Mutating a minibinder against an HSP90-like ATPase domain

Target: MTGILLSLEFDQNAITHVRHLVQRAAHAAGLIGAALEDYVLAVHEAVTNAVKYGLGPRSIAIWEESGQFCCEVRDSGPGIPYHTLISDELAEHTPLGGRGLWLMRRLTHTTIQTSSTGTTVRLAAPLP

Starting binder: MPLDFDDPEAVRRARRFLRDNGVSEARQAAAIEAMRRLANGEPQASERAFRTAYRHYKYIEYQ

The predicted pose of the binder on its target:
């Protein structure tokens, strides 16, 4: 992992602050317009999931790698339910349920690793 | 915390957020309606409309 731009722990009270930090870092790295908006939304979903469904400690790290802007969100909770990870079904059964993971995968290159001790979500977008 | 569009306080808060983020008065009503449709599971006009409504809805959730 080379060139870490930002690394911090967060909780529910810091969600908006984290979103603004991600927005500023991604913009400084060259994401603009729709690409910036989409990336920030995707990371926001990962951050709120870590608060809603994960347990502390929670952390976010931001870096650039191989022409990509990268972010990794970790939590220490019981993990994402297995059926949620493999499902592409969206919102048909709940207005907002499941849409966060679908959007992350649709808007960024998303990798999710989950276990009984926590979840790690990596989100990458190409830099111009 | 889900938005309750029958709660006048929730609607006022959503409108304030939209105004503070540069959404014109002319577009605020459409944005509120799109968020209402989203919360109720009703279809959006397009994937782009869905993403826009979803972004605004999610950002005010933790304001």
């Amino acid at each position: 992992m080379t060139g870490i731009l930002l690394s911090l722990e967060f909780d529910q009270n810091a969600i908006t602050h984290v979103r603004h930090l991600v927005q500023r870092a991604a913009h400084a790295a060259g994401l603009i317009g729709a690409a910036l908006e989409d990336y920030v939304l995707a990371v926001h979903e990962a951050v709120t999931n870590a608060v809603k469904y994960g347990l502390g400690p929670r952390s976010i790290a931001i870096w650039e790698e191989s022409g990509q802007f990268c972010c990794e969100v970790r939590d220490s909770g019981p993990g994402i339910p297995y059926h949620t990870l493999i499902s592409d079904e969206l919102a048909e059964h709940t207005p907002l349920g499941g849409r966060g993971l679908w959007l992350m995968r649709r808007l960024t290159h998303t990798t999710i690793q989950t276990s009984s001790t926590g979840t790690t979500v990596r989100l990458a977008a190409p830099l111009p | 915390m889900p938005l309750d569009f029958d709660d006048p306080e929730a609607v006022r808060r959503a409108r304030r957020f939209l105004r503070d983020n540069g959404v014109s008065e002319a577009r605020q009503a459409a944005a509120i309606e799109a968020m209402r449709r989203l919360a109720n599971g009703e279809p959006q006009a397009s994937e782009r409309a869905f993403r826009t409504a979803y972004r605004h809805y999610k950002y005010i959730e933790y304001q």

The target is a histidine kinase/HSP90-like ATPase domain-containing protein from Streptosporangiaceae. Its site mixes nonpolar residues (L41, L96, L103) with acidic (E37, D38, E45) and basic ones (R19, K52, R106), and the 63-residue binder meets it mainly through helix 3. All structures and binding effects here are computed, not measured. Each trial is compared with the working design, the best so far.

Trial 1. Binder R55 forms a salt bridge with target E37, K58 forms one with target E45, and Y62 packs on target Q12, I15, T48 and K52. What do R55F, K58L and Y62D do?

Prediction: The modelled interface deteriorates, with no reliable placement of the binder. Removing two positive charges and an aromatic ring together probably costs too much.

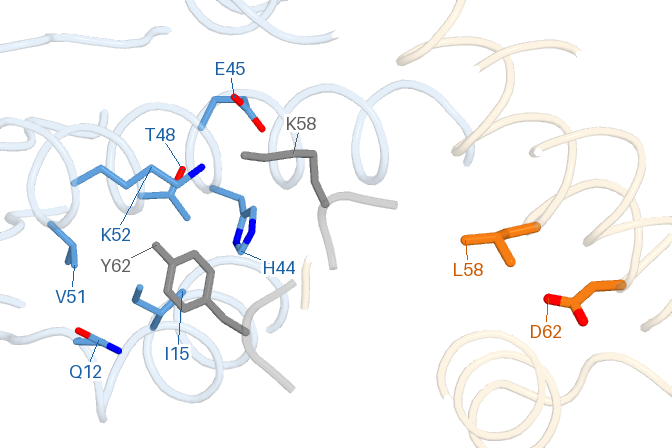
Y62D and K58L overlaid on the earlier pose near target I15, E45, T48 and K52, with old side chains gray, new ones orange and target residues blue. Each close-up shows one of several predicted models, with close polar atoms joined by dashes; the text goes by what most predictions agree on, which may be fewer bonds.

Trial 2. Binder A45, in the loop before helix 3, makes no steady target contact. What about A45P?

Prediction: Predicted binding is much stronger, and this becomes the working design. Proline makes no steady contact either, and binder K58 stops packing on target E45. Contacts do not explain the gain; proline may stiffen the loop and help position the helix.

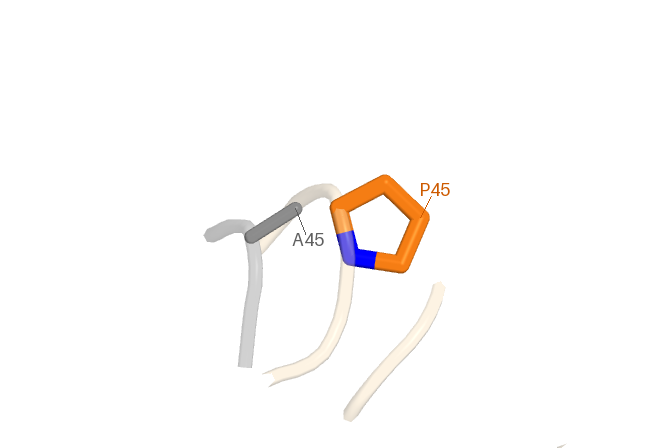
A45P, with no target residue close enough to draw.

Trial 3. Binder E33, in helix 2, has no steady target partner. Does E33A matter?

Prediction: The modelled interface is about the same, so E33 stays. Alanine also finds no partner.

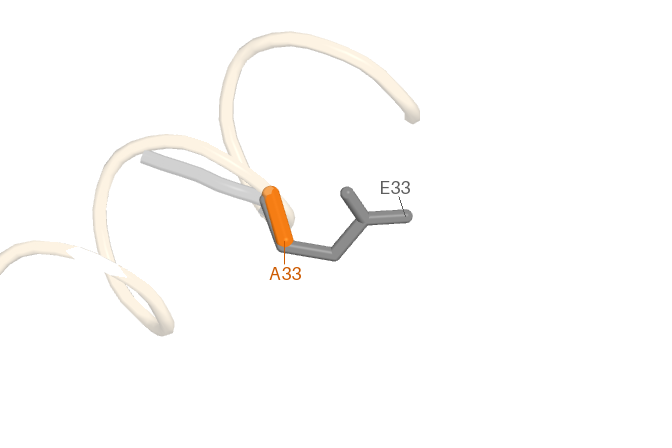
E33A, with no target residue in range.

Trial 4. Binder Y59 packs on target R19, L41 and H44 and hydrogen-bonds to the L41 backbone. What follows from Y59H?

Prediction: Predicted binding is far weaker, and the pose becomes uncertain. Histidine is shorter and more polar, so it probably cannot supply both tyrosine's packing and its hydrogen bond.

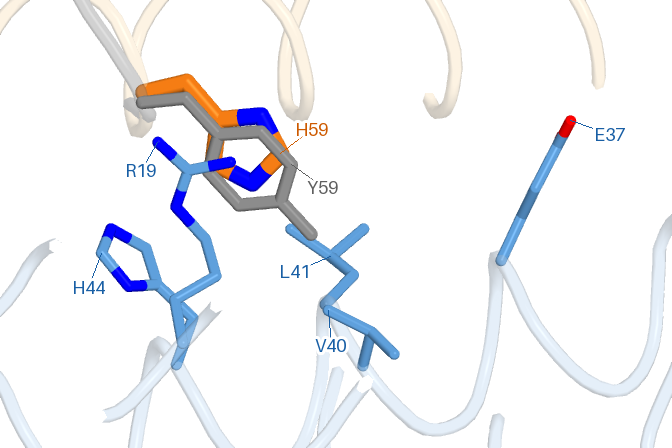
Y59H beside target R19, L41 and H44.

Trial 5. Binder Y57 rests on target L96, K58 pairs with target E45, and Y59 lies against target R19, L41 and H44. How do Y57F, K58H and Y59M fare?

Prediction: The modelled interface deteriorates sharply, leaving no dependable pose. Losing Y59 could suffice, given trial 4, though mostly neutral histidine is also a poor partner for E45.

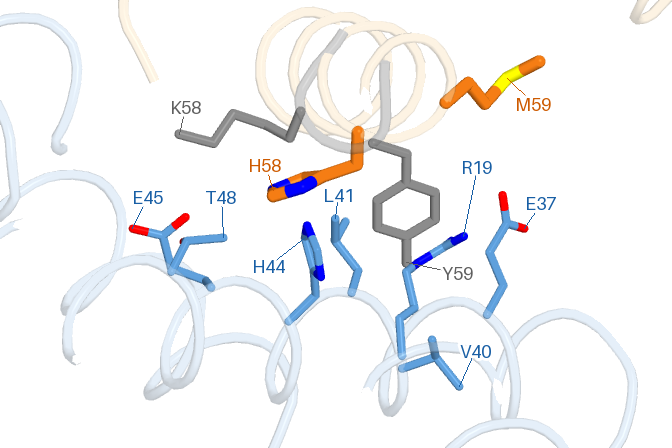
K58H and Y59M near target L41, H44 and E45.

Trial 6. Binder R48 has no steady contact, Y57 touches target L96, and K58 bridges to target E45. What comes of R48Y, Y57R and K58R?

Prediction: Predicted binding is weaker. Binder Y48 finds no partner, R57 still packs on L96, and R58 keeps the bridge while adding a hydrogen bond to target T48. Binder Y54 loses its contact with L96, so the larger change may be a shift in packing.

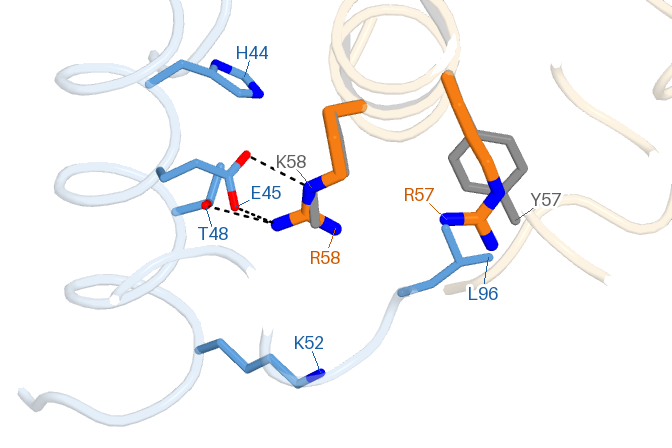
K58R and Y57R near target E45, T48 and L96.

Trial 7. Binder G41 grazes target P95, and K58 pairs with target E45. Binder Y54 packs on target L41, E45, L96, R99 and L103 and hydrogen-bonds to E45. What happens with G41F, Y54R and K58H?

Prediction: The modelled interface deteriorates greatly, and no convincing pose emerges. Arginine may sit badly among the leucines and beside R99, although the other mutations could contribute.

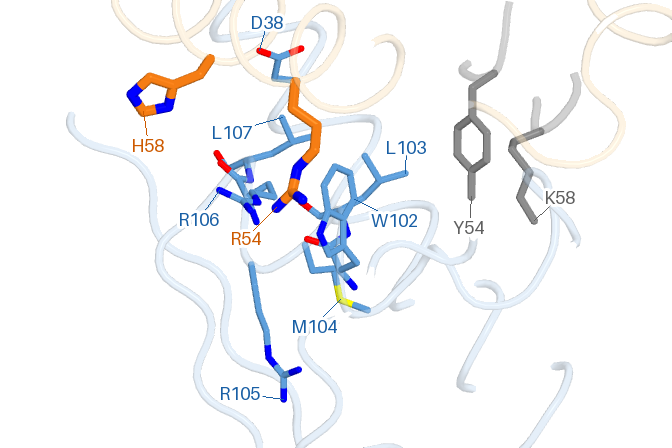
Y54R and K58H overlaid on the earlier pose, with target D38, L103, R106 and L107.

Trial 8. Binder F50 packs on target R99, which Y54 also touches along with three leucines and E45. What is the effect of F50Q and Y54R?

Prediction: Predicted binding is much weaker, with the binder's position unresolved. Polar chains replace two neighboring rings, probably dismantling a shared packing surface.

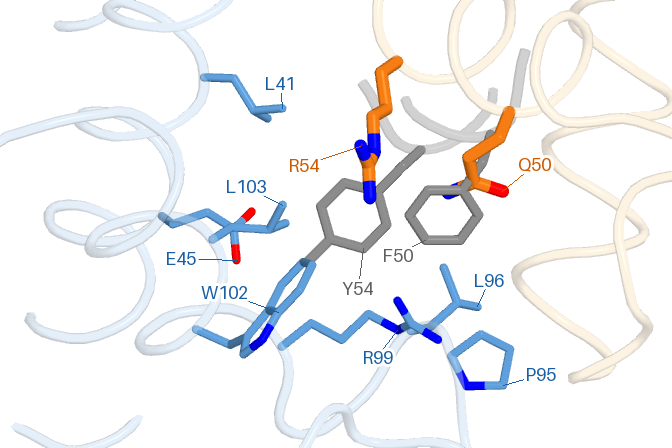
Y54R and F50Q overlaid on the earlier pose near target L41, R99 and L103.

Trial 9. Binder Y54 hydrogen-bonds to target E45, and both Y54 and Y57 touch target L96. How does the binder respond to Y54H and Y57E?

Prediction: The modelled interface deteriorates severely and yields no trustworthy pose. A smaller ring and a carboxylate are likely poor cover for leucines.

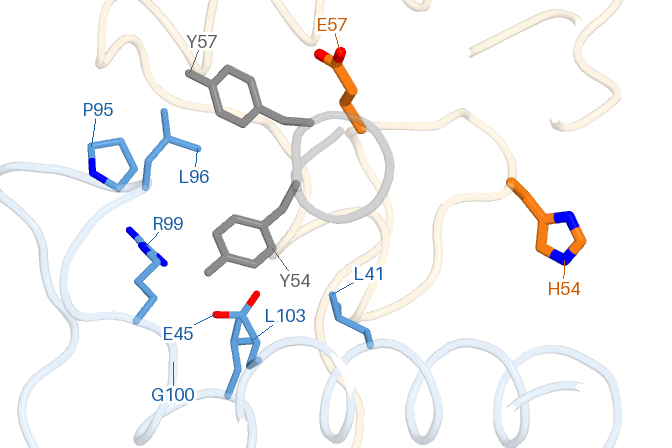
Y54H and Y57E overlaid on the earlier pose near target E45, L96 and L103.

Trial 10. Binder Y59 packs on target R19, L41 and H44, while terminal Q63 brushes target T16. What do Y59Q and Q63L bring?

Prediction: Predicted binding is far weaker, without a settled pose. Glutamine can hydrogen-bond but, like histidine and methionine, probably cannot fill tyrosine's place.

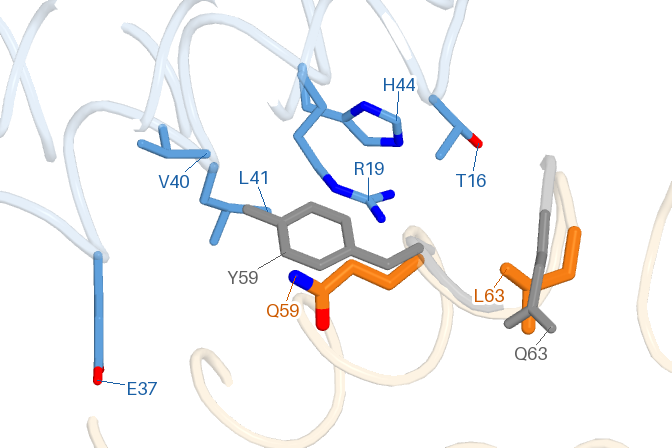
Y59Q and Q63L near target T16, R19, L41 and H44.

Trial 11. Binder T52 has no steady contact, K58 bridges to target E45, and Y62 packs on target I15, H44, T48 and K52. Where do T52S, K58R and Y62E lead?

Prediction: The modelled interface deteriorates. Binder S52 stays unpaired, and R58 bonds to target E45 and T48. Binder E62 hydrogen-bonds to target T16 and H44 and bridges to R19, but leaves I15, T48 and K52. These polar gains may not repay the lost ring packing.

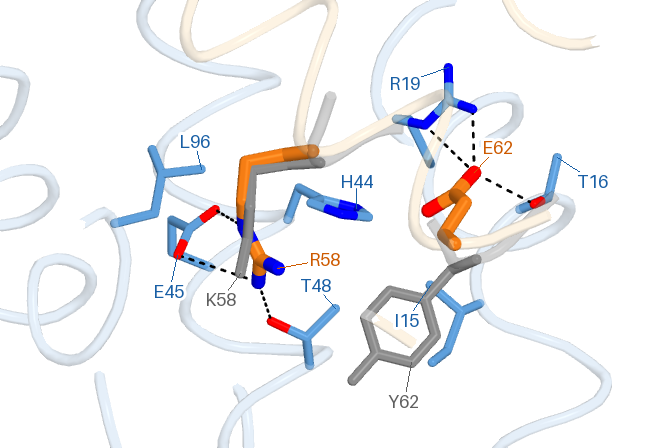
Y62E and K58R near target T16, R19, H44, E45 and T48.

Trial 12. Binder R51 forms a salt bridge with target D38, and Q63 only skims target T16. What results from R51L and Q63E?

Prediction: Predicted binding is stronger, and both mutations join the working design. Binder L51 packs on target L107, E63 pairs with target R19, and binder R48 takes over D38, while K58 loses its bridge to target E45. The gain may come from the leucine contact, the new charge pair or both.

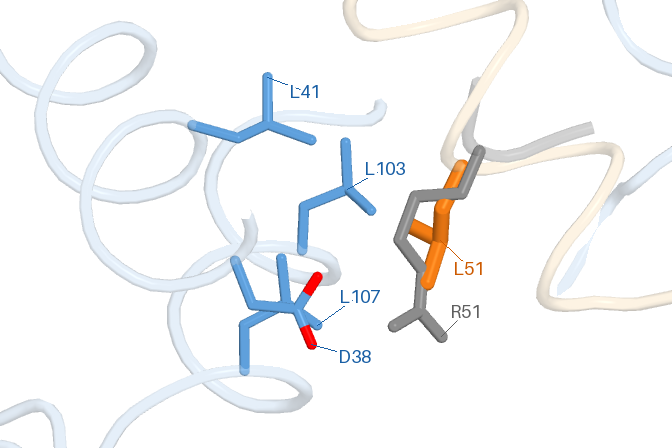
R51L near target D38, L103 and L107.

Trial 13. Binder E33 still lacks a steady contact. What does E33A do in this background?

Prediction: Predicted binding is essentially unchanged, and E33 remains. Alanine makes no steady contact, and binder Y54 slips off target R99 at no evident cost.

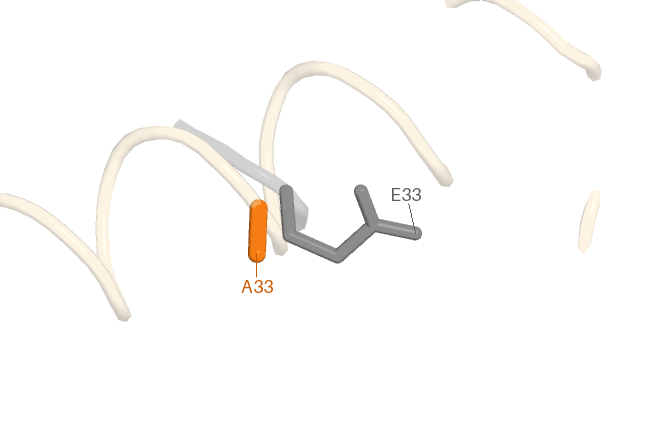
E33A, with no target residue near enough to show.

Trial 14. Binder G41 grazes target P95, E47 bridges to target R106, and E63 to target R19. What about G41N, E47Y and E63Q?

Prediction: The modelled interface deteriorates. Binder Y47 packs on and hydrogen-bonds to R106, Q63 merely brushes target T16, and N41 has no steady contact. Binder K58 regains target E45, but F50 and Y54 lose target R99. Neutralizing two partners of target arginines is a plausible cause.

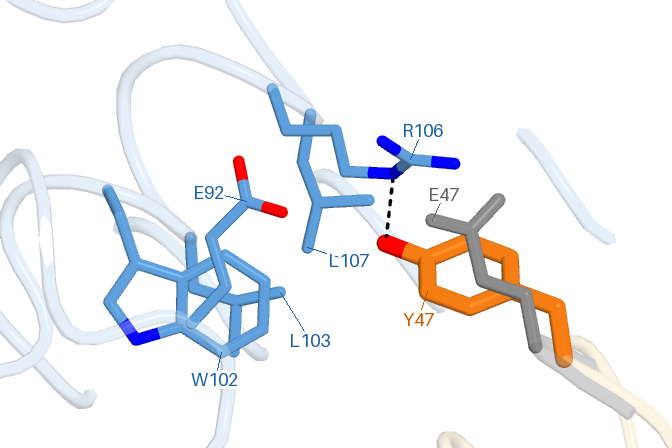
E47Y near target W102, R106 and L107.

Trial 15. Binder E47 pairs with target R106, R55 with target E37, and Y54 covers target L41 and L103, among others. How do E47A, Y54K and R55A fare?

Prediction: Predicted binding is far weaker, and the binder has no clear position. Two salt bridges and a central ring go at once, and any of them could matter.

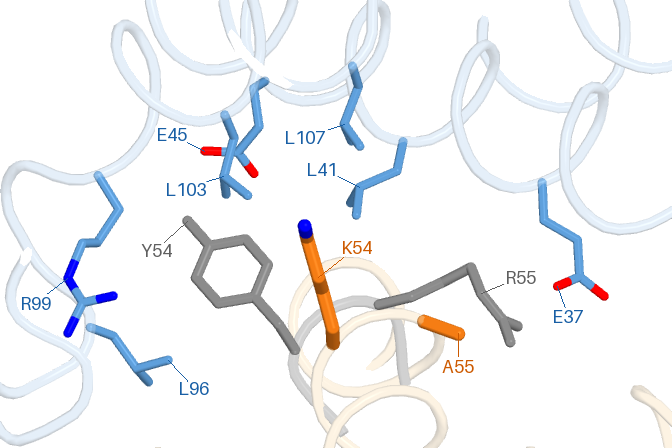
Y54K and R55A overlaid on the earlier pose near target E37, L41, E45 and L103.

Trial 16. Binder P2 and F5, in the N-terminal loop, make no steady target contact. What do P2R and F5L do?

Prediction: The modelled interface holds about level, and neither mutation is kept. Neither new side chain engages the target steadily.

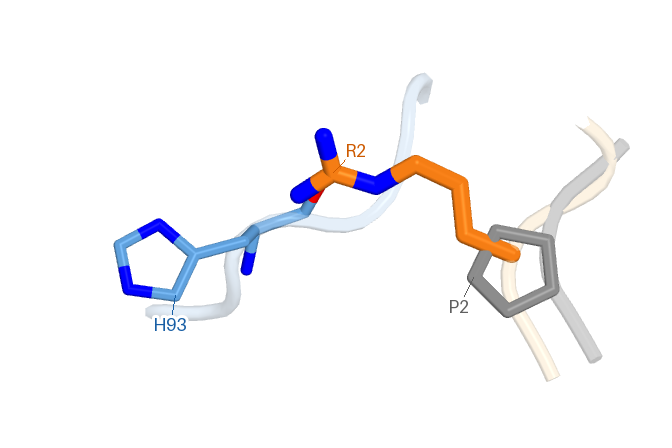
P2R with target H93.

Trial 17. Binder M1, P2 and E61 have no steady contacts in the working design. What follows from M1R, P2R and E61L?

Prediction: The modelled interface improves, and all three are carried forward. None touches the target steadily, but binder K58 regains its bridge to target E45 and Y62 packs on target H44. The effect seems indirect; removing a glutamate near K58 might free that lysine, though no mutation is isolated.

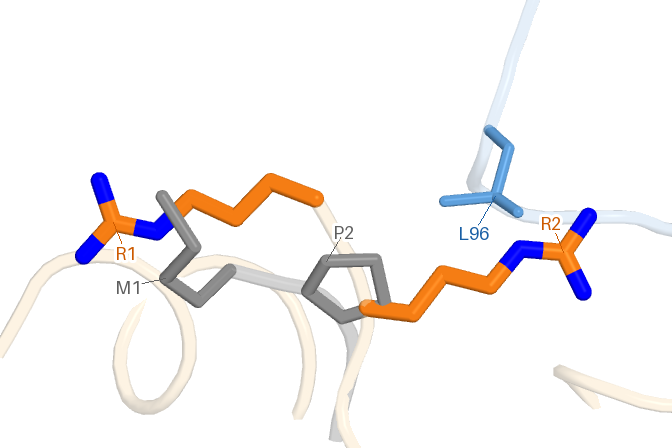
P2R and M1R with target L96.

Trial 18. Binder R48 bridges to target D38, and L51 packs on target L107. What happens with R48I and L51M?

Prediction: Predicted binding is weaker. Binder I48 has no steady contact, and M51 packs on target L103 instead. Leaving D38 unpaired is a likely cost, though the shifted packing may count too.

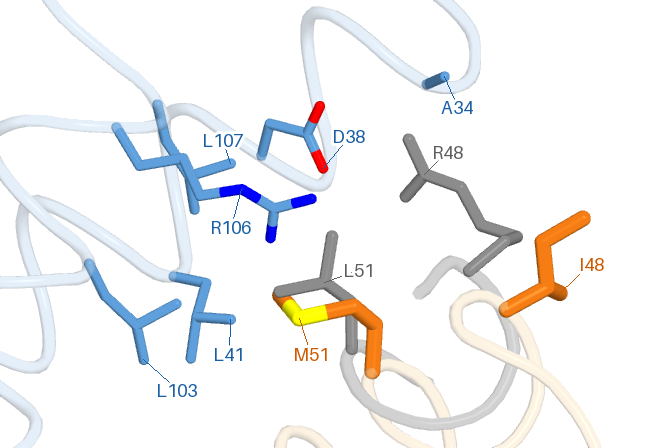
L51M and R48I near target D38, L103 and L107.

The best design overall comes from trial 17 and carries M1R, P2R, A45P, R51L, E61L and Q63E. Its predicted binding is far stronger than the starting binder's, and its interface is modelled with confidence.

Final binder: RRLDFDDPEAVRRARRFLRDNGVSEARQAAAIEAMRRLANGEPQPSERAFLTAYRHYKYILYE

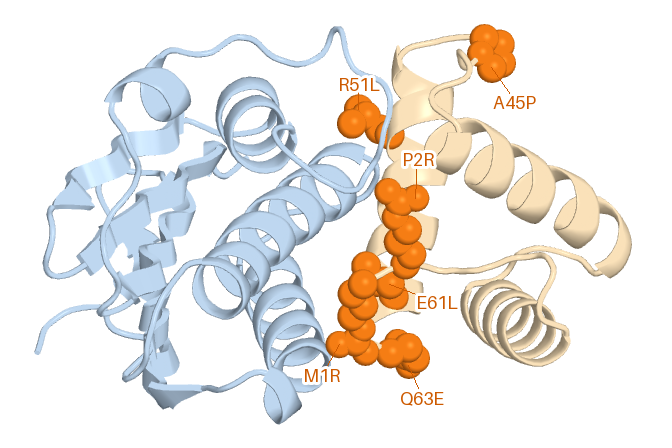
The whole final complex, with the target pale blue, the binder pale orange and side chains that differ from the start as orange spheres.

The predictions favor a helix with tyrosines at binder positions 54, 59 and 62. Y54 covers target L41 and L103 and bonds to E45, Y59 fits against target R19, L41 and H44, and Y62 packs on target I15, H44 and T48. Only Y59 is tested alone. Binder F50 on target R99 and L51 on target L107 extend the packing.

Around this core they favor complementary charges: binder R48, R55 and K58 facing target D38, E37 and E45, and binder E47 and E63 facing target R106 and R19. Proline at binder position 45 gives a large predicted gain without steady target contact. They disfavor replacing these tyrosines with charged or smaller side chains, or leaving the target's charges unpaired, and extra hydrogen bonds do not guarantee stronger predicted binding.